# Nanobody designs against acylphosphatase

Target, acylphosphatase: MEKAWAHLFIKGRVQGVFFRAFTRNVAVKLGLNGWVKNLYDGSVEAVFEGDKELIGQAIEHCRMGPPGAYVDDIEVTWEGYSGRERGFEVRY

Starting nanobody (both chains are numbered sequentially): EVQLVESGGGLVQAGGSLGLSCSASGLNFDIHIMGWYRQAPGKQREFVARIFVLDQTKYADTVKGRFTISRDNAKNTVYLQMNSLKPEDTAVYYCSSKLGFSREYWGQGTLVTVSS

A model of the two together, with the target as the first chain:
């Protein structure tokens, strides 16, 4: 099973719609480590670390977003697994 | 070995209802995205409905308000409730299962015929 680390910038109407809580719930369900936070420019930044296939599923969940969100684009950068992420954290 | 087995297809009058089931085995059902697709004779397979691991759903515009996808993780089963059926809904209906980017699994299909 291949593991990976993925870095996302999620753009659109994605703040003020519980996007970070939604992202944490997805990550916990899929057993992924990482974090999610809001950025000043109105986007959401996230990291997923774990099973590469399950990271792919998490990205698909983010494209759909929670009710009230409208996702215009997601930039994804993939890197190798390092094991540096512990649990899944909402950052402020 | 992953197996998806659809059931519940048959002949139904326009305006009627029909429920489809898909039993899954050989996979960790709880973390799979499950879906339904259909293919009418001479046409390409088209998306019908999808259900994600937190039970969020997505539907093709042509079935919104008439079809409902659901899942029962205890039974490893996904369902498609089809109401207000039209002749245009006539197709072979396929269950799908997907974990991530690749490797989508398909059932053999179940025929639904909607007569006038």
């Amino acid at each position: 099973m291949e593991k990976a680390w993925a870095h996302l910038f999620i753009k659109g109407r994605v703040q003020g719609v519980f996007f970070r809580a939604f992202t944490r719930n997805v990550a916990v369900k899929l057993g992924l480590n990482g974090w999610v936070k809001n950025l000043y420019d109105g986007s959401v930044e996230a990291v997923f670390e774990g099973d590469k296939e399950l990271i792919g599923q998490a990205i698909e969940h983010c494209r759909m977003g929670p009710p009230g969100a409208y996702v215009d684009d997601i930039e994804v950068t993939w890197e190798g697994y390092s094991g540096r992420e512990r649990g899944f954290e909402v950052r402020y | 070995e992953v197996q998806l087995v659809e059931s519940g297809g048959g002949l139904v009058q326009a305006g009627g209802s029909l429920g489809l089931s898909c039993s899954a085995s050989g996979l960790n059902f709880d973390i799979h995205i499950m879906g339904w697709y259909r293919q009418a004779p001479g046409k390409q397979r088209e998306f019908v409905a999808r259900i994600f691991v937190l039970d969020q759903t997505k539907y093709a515009d042509t079935v919104k308000g008439r079809f409902t996808i659901s899942r029962d993780n205890a039974k490893n089963t996904v369902y498609l409730q089809m109401n207000s059926l039209k002749p245009e809904d006539t197709a072979v209906y396929y269950c799908s299962s997907k974990l991530g980017f690749s490797r989508e699994y398909w059932g053999q299909g179940t025929l639904v015929t909607v007569s006038s």

All structures and effects described here are predictions, and none rests on a binding measurement.

## 1. S102R

S102R left predicted binding essentially unchanged. In the binder's CDR3, S102 had formed a hydrogen bond to target E53. Arginine could in principle pair with that glutamate, but here it only grazed it. The starting design remained the parent sequence.

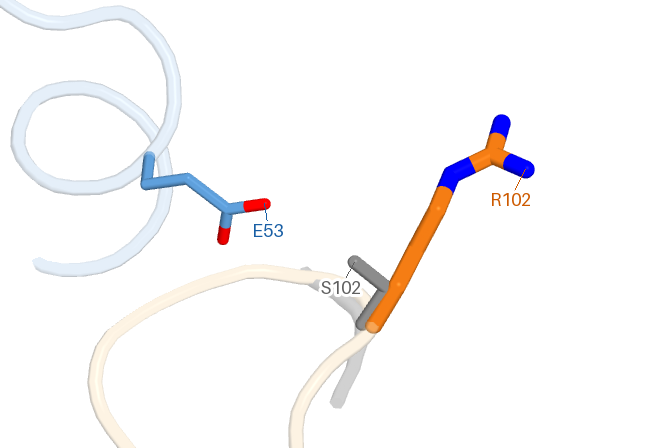
S102R beside target E53, with the old side chain in gray, the new one in orange and target residues in blue. Here and below, any dashes link polar atoms that lie close in one sampled model; only those that persist from model to model count as bonds in the text.

## 2. I33V + R103P

With I33V + R103P, predicted binding was improved. In CDR1, I33 had packed against target Q57, whereas the shorter valine only brushed Q57 and H61. Binder position 103 made no lasting target contact with either side chain.

Elsewhere, binder V53 gained a backbone hydrogen bond to target H61. Binder L99 lost its backbone bond to target Q57, while K98 gained one, and the L99 side chain moved from target L54 onto Q57. The loops may have settled into a better fit, though neither mutation can be credited alone. This variant became the parent sequence.

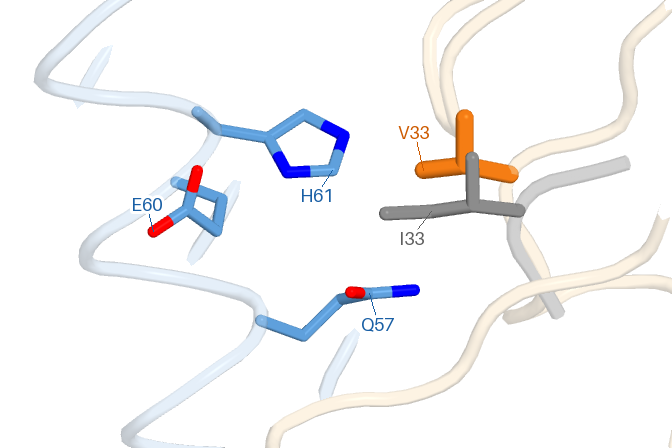
I33V near target Q57, E60 and H61.

## 3. F52W + G100K

F52W + G100K came out far behind in the prediction, with no reliable binding pose. In the parent, F52 of CDR2 lay against target H61 and M64, and G100 of CDR3 bonded to target Q57 through its backbone. Both mutations added bulk at close contacts, so either could have crowded the interface.

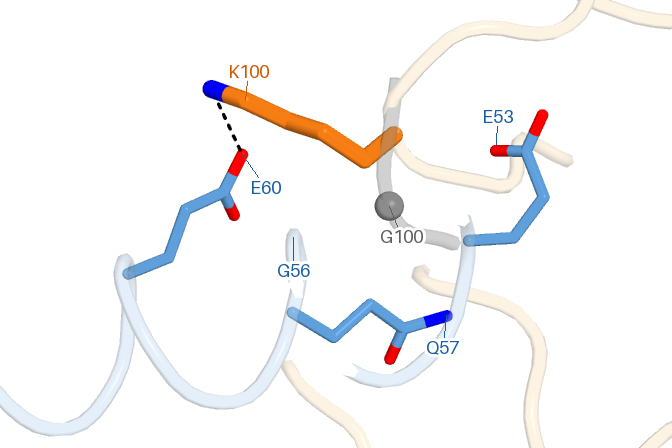
G100K with target E53, G56, Q57 and E60.

## 4. Q56I + K58N

Q56I + K58N reduced predicted binding. In CDR2, isoleucine kept the packing of Q56 against target F22 and M64, but its nonpolar side chain could not replace the hydrogen bond to the backbone of target G65. The shorter N58 also lost the contact that K58 had made with M64. Either loss could explain the result.

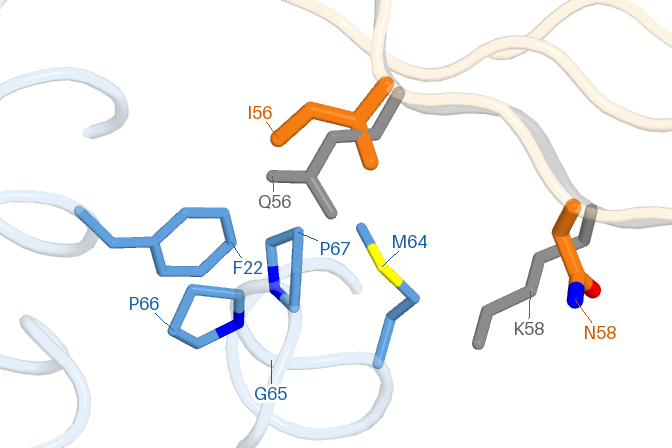
Q56I + K58N near target F22, M64, G65, P66 and P67.

## 5. L99P + S102R

Predicted binding fell sharply with L99P + S102R, and the complex could not be modelled with confidence. Binder L99 had rested on target Q57, and S102 had bonded to target E53. Since S102R alone was neutral in the starting design, proline was the likelier cause. It restricts the backbone and may have distorted this stretch of CDR3.

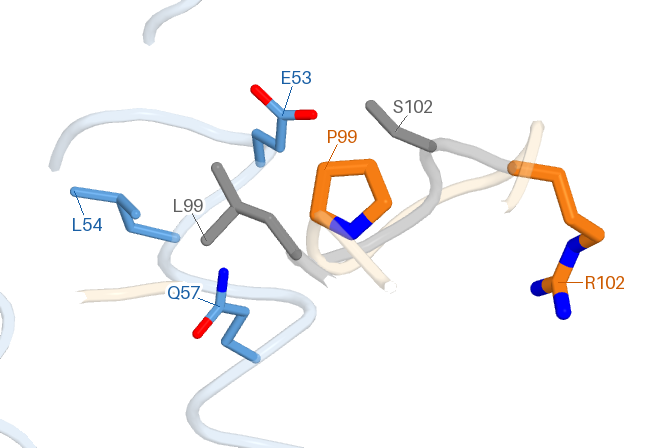
L99P + S102R with target E53, L54 and Q57.

## 6. V53T

V53T put the design far behind in the prediction and left its pose uncertain. In CDR2, V53 had packed against target K29 and H61, with a backbone hydrogen bond to H61. Threonine has nearly the same shape but swaps a methyl for a hydroxyl. Burying that polar group is costly without a partner, which suggests that the site needed a hydrophobic side chain.

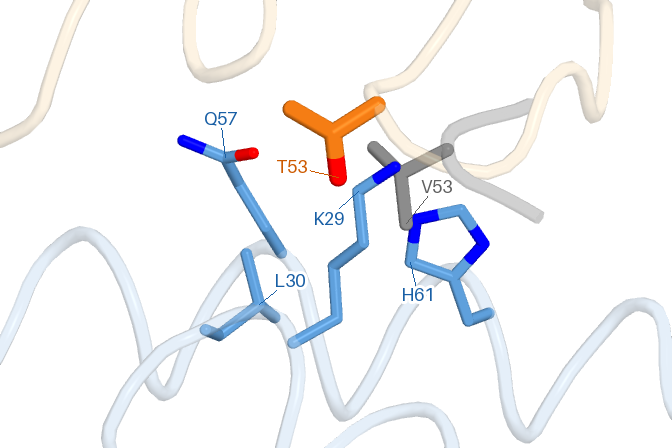
V53T among target K29, L30, Q57 and H61.

## 7. L54K

L54K greatly reduced predicted binding, and no dependable pose emerged. Binder L54, in CDR2, had lain along a target helix at N25, V26 and K29. Lysine probably fitted poorly because it replaced a branched hydrophobic group with a positive charge, close to the target's own K29.

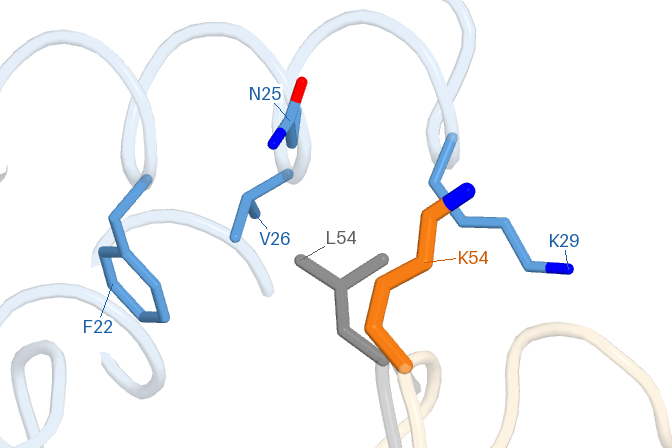
L54K, laid onto the parent's pose, beside target F22, N25, V26 and K29.

## 8. I31A + G100M

The I31A + G100M variant fell far behind in the prediction and had no trustworthy pose. I31 of CDR1 had packed against target L30, and the backbones of both I31 and G100 had bonded to target Q57. Alanine may have left a gap at L30, or methionine may have been too large for the glycine's place. The two effects could not be separated.

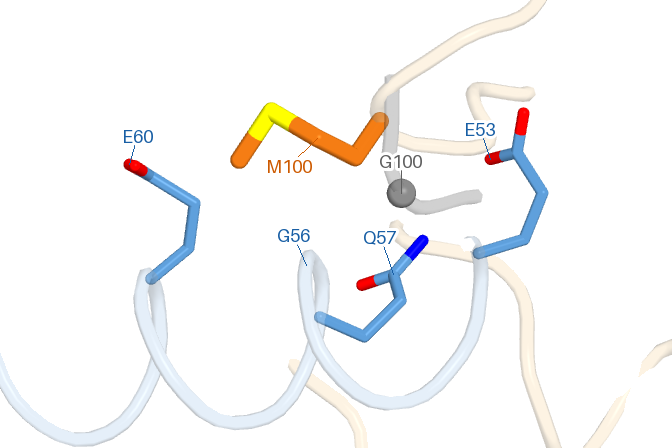
G100M near target E53, G56, Q57 and E60.

## 9. I31M + F101N

For I31M + F101N, predicted binding was much reduced, and the binder could not be placed reliably. F101 of CDR3 had covered target K52, G56 and W78 while its backbone bonded to target E53. A small, polar asparagine is an unlikely substitute for that ring. The more flexible methionine at binder position 31 may also have fitted target L30 less well.

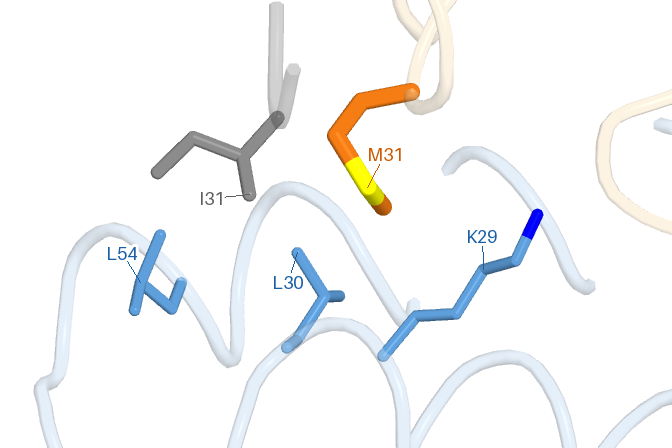
I31M beside target K29, L30 and L54.

## 10. F52Y

F52Y came out ahead in the prediction. The binder's tyrosine packed against target H61 and M64, just as phenylalanine had. No hydrogen bond appeared for the added hydroxyl, so the contacts do not explain the gain. The parent sequence now carried I33V + F52Y + R103P.

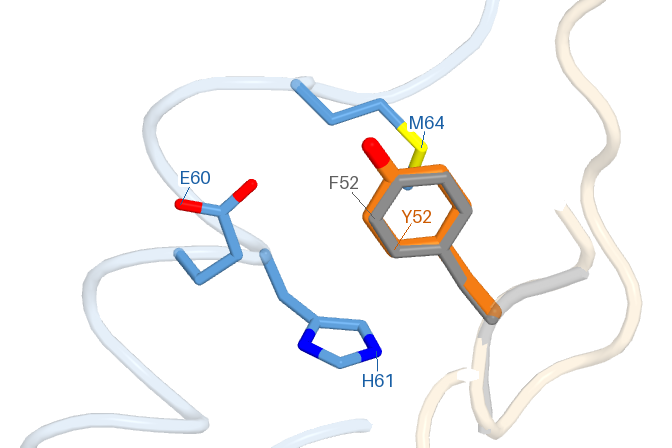
F52Y with target E60, H61 and M64.

## 11. Y52F + V53A

Y52F + V53A strongly reduced predicted binding and gave no credible pose. Y52F simply restored the ring that had packed on target H61 and M64 in variant 2, so the lost pose pointed to V53A. Alanine was probably too small to fill the space that valine had occupied between target K29 and H61.

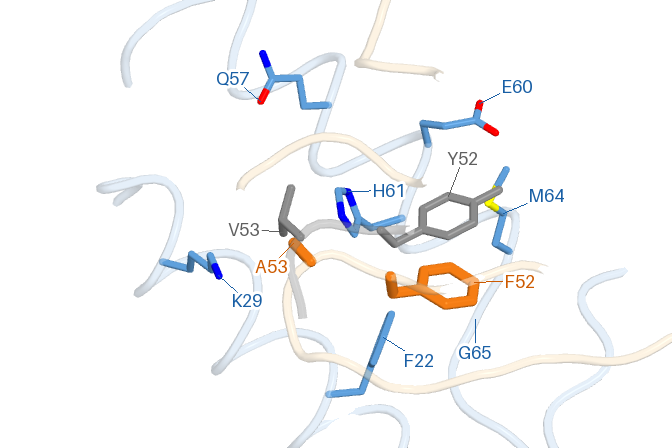
Y52F + V53A with target residues including K29, Q57, H61 and M64.

## 12. Y52F + F101V

Y52F + F101V ended well behind the parent in the prediction. Binder F52 still packed against target H61 and M64, and also touched E60. V101, however, only skimmed target G56, losing the packing on K52 and W78 and the backbone bond to E53.

Binder K98 and G100 also lost their backbone bonds to target Q57, and K58 came off target M64. As F52 had been compatible with a good pose in variant 2, the ring at binder position 101 appeared to anchor the surrounding loop.

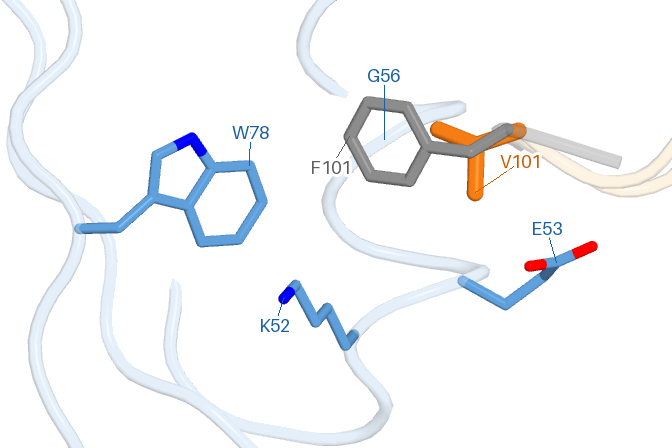
F101V facing target K52, E53, G56 and W78.

## 13. D30N + S102Y

With D30N + S102Y, predicted binding was reduced. D30 of CDR1 had formed a salt bridge with target K29, which the neutral asparagine hardly touched. Binder Y102 packed against target E53 and bonded to it through the backbone, in place of the serine's hydrogen bond. The lost charge pair is a plausible cause, but it was not isolated.

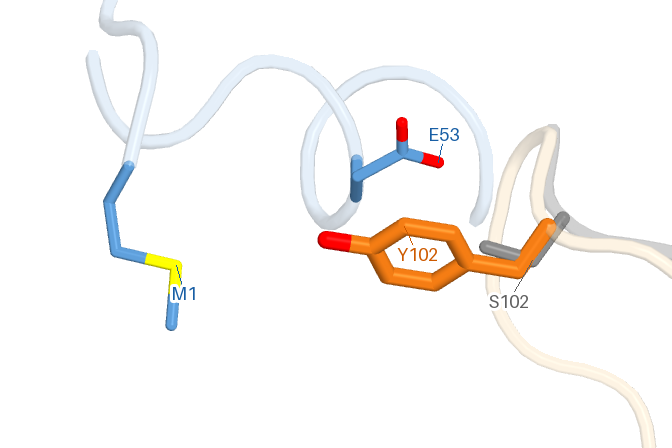
S102Y near target M1 and E53.

## 14. L99M + F101T

L99M + F101T came out far behind in the prediction, without a well-defined pose. Methionine kept a hydrophobic side chain where binder L99 had met target Q57, while threonine removed the ring that had covered target K52, G56 and W78. The result matched the other replacements of F101, although L99M may have contributed.

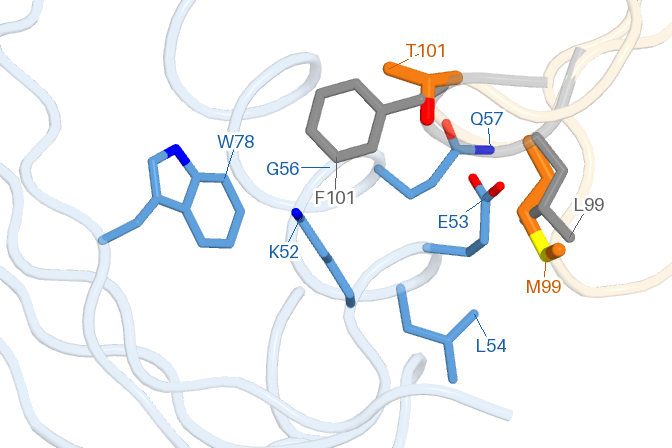
F101T + L99M, laid onto the parent's pose, with target K52, E53, L54, G56, Q57 and W78.

## 15. G100N

G100N caused a large drop in predicted binding, and the pose became unreliable. Binder G100 had bonded to target Q57 through its backbone. This single mutation suggested that the loop needed glycine's small size or its backbone freedom. The same need would account for the variants with lysine and methionine here.

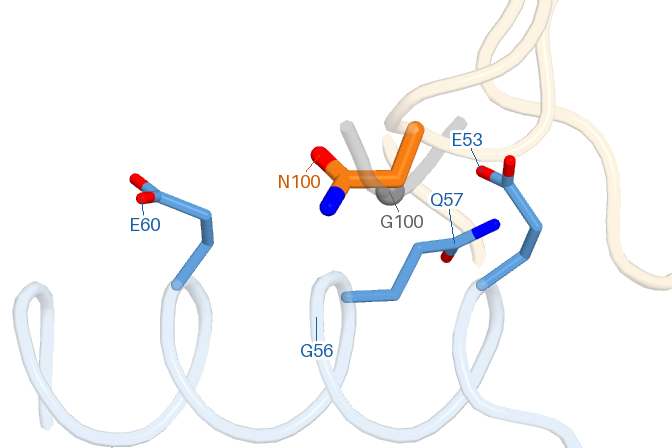
G100N next to target E53, G56, Q57 and E60.

## 16. V53I + K58H

V53I + K58H improved predicted binding. Binder I53 kept the valine's packing on target K29 and H61 and the backbone bond to H61, and it also reached target L30. Binder H58 lay against target M64, as lysine had. Fuller hydrophobic packing would fit the results for threonine and alanine at binder position 53, but the histidine may share the credit. Both mutations joined the parent sequence.

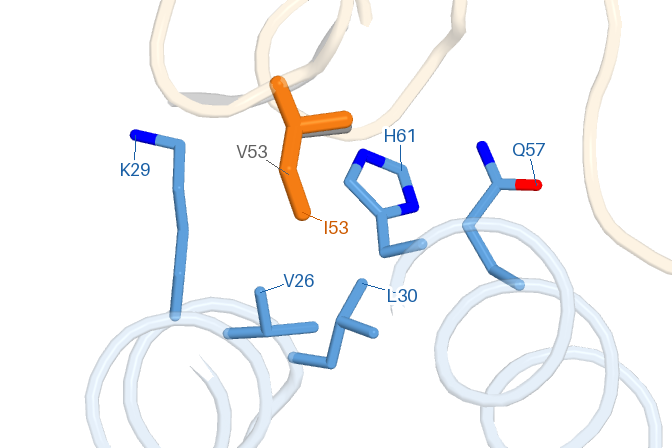
V53I among target V26, K29, L30, Q57 and H61.

## 17. Y52E

Predicted binding was greatly reduced by Y52E. The binder's glutamate still touched target M64 and formed a hydrogen bond to H61, but lost the tyrosine's packing against that histidine. The new bond apparently did not make up for removing the ring and placing a charge beside a hydrophobic methionine.

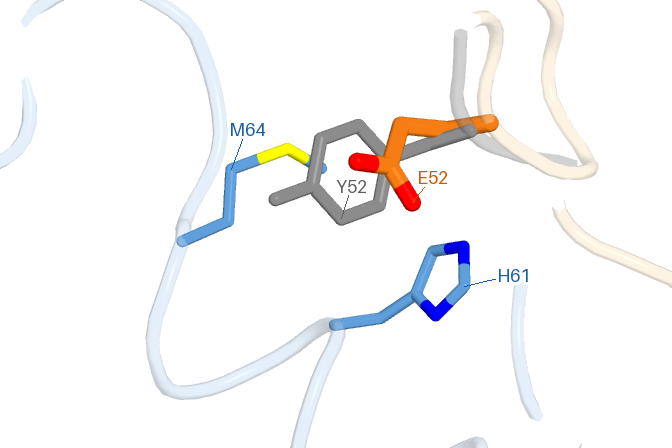
Y52E beside target H61 and M64.

## 18. V33Y

V33Y left the design far behind in the prediction, with no convincing pose. Binder V33 had only lightly touched target Q57 and H61. Isoleucine had also been accommodated here, but a tyrosine ring probably needed more room than the target helix allowed.

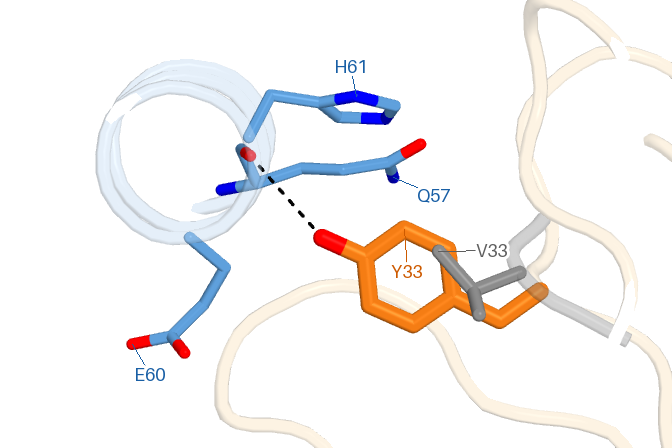
V33Y facing target Q57, E60 and H61.

## 19. Y52V

Y52V reduced predicted binding, though less severely than Y52E. Valine still packed against target H61 and M64, but binder Q56 lost its contact with M64. New packing of binder D30 on target K29, and of binder L99 on target E53 and L54, did not compensate. A small hydrophobic group seemed to replace the aromatic ring only in part.

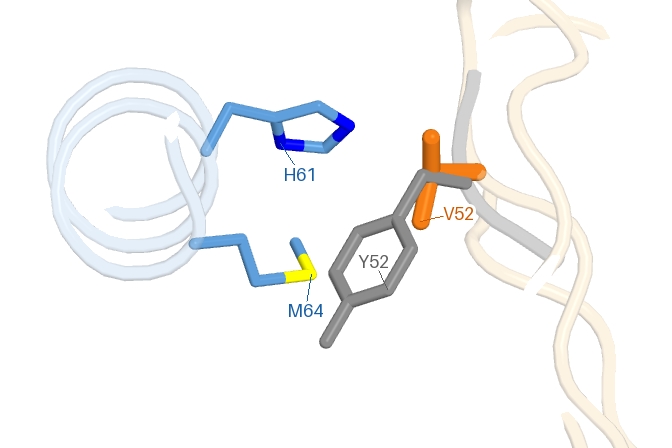
Y52V against target H61 and M64.

## Best design

Variant 16 was the best overall, carrying I33V + F52Y + V53I + K58H + R103P. Its predicted binding was greatly improved over the starting design, and its interface was modelled with confidence.

Final sequence: EVQLVESGGGLVQAGGSLGLSCSASGLNFDIHVMGWYRQAPGKQREFVARIYILDQTHYADTVKGRFTISRDNAKNTVYLQMNSLKPEDTAVYYCSSKLGFSPEYWGQGTLVTVSS

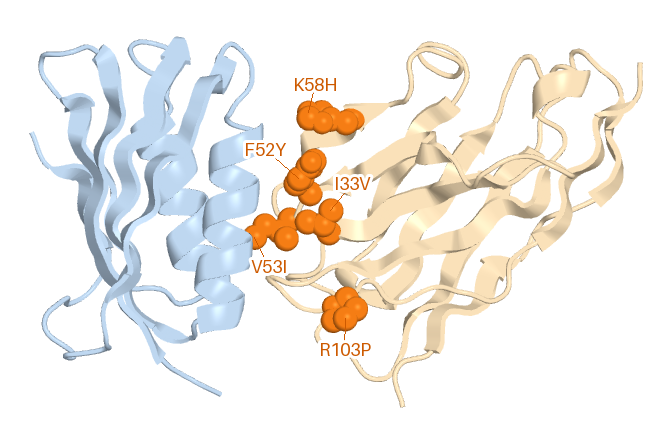
The final complex, with the target in pale blue, the binder in pale orange and side chains that differ from the start as orange spheres.

## What the predictions favor

The modelled site lay mainly on two target helices. In CDR2, the predictions favored an aromatic residue at 52, preferably tyrosine, against target H61 and M64. They favored branched hydrophobic residues next to it: I53 against target K29, L30 and H61, and L54 against target F22, N25 and V26. Binder Q56 supplied a hydrogen bond to the target G65 backbone, and H58 added packing on target M64.

In CDR3, they favored glycine at 100 and phenylalanine at 101, whose ring covered target K52, E53, G56 and W78. Target Q57 was a hub, bonding to the backbones of binder I31, K98 and G100 and packing against L99. In CDR1, the best design kept I31 against target L30, a compact V33, and D30, which had paired with target K29 in an earlier parent. Binder position 102 was more tolerant, with serine and arginine faring alike.

The predictions argued against charged or polar replacements for the hydrophobic contacts at binder positions 52 to 54, and against shrinking 52, 53 or 101. They also disfavored a bulky ring at 33, any side chain tried at 100, and probably proline at 99.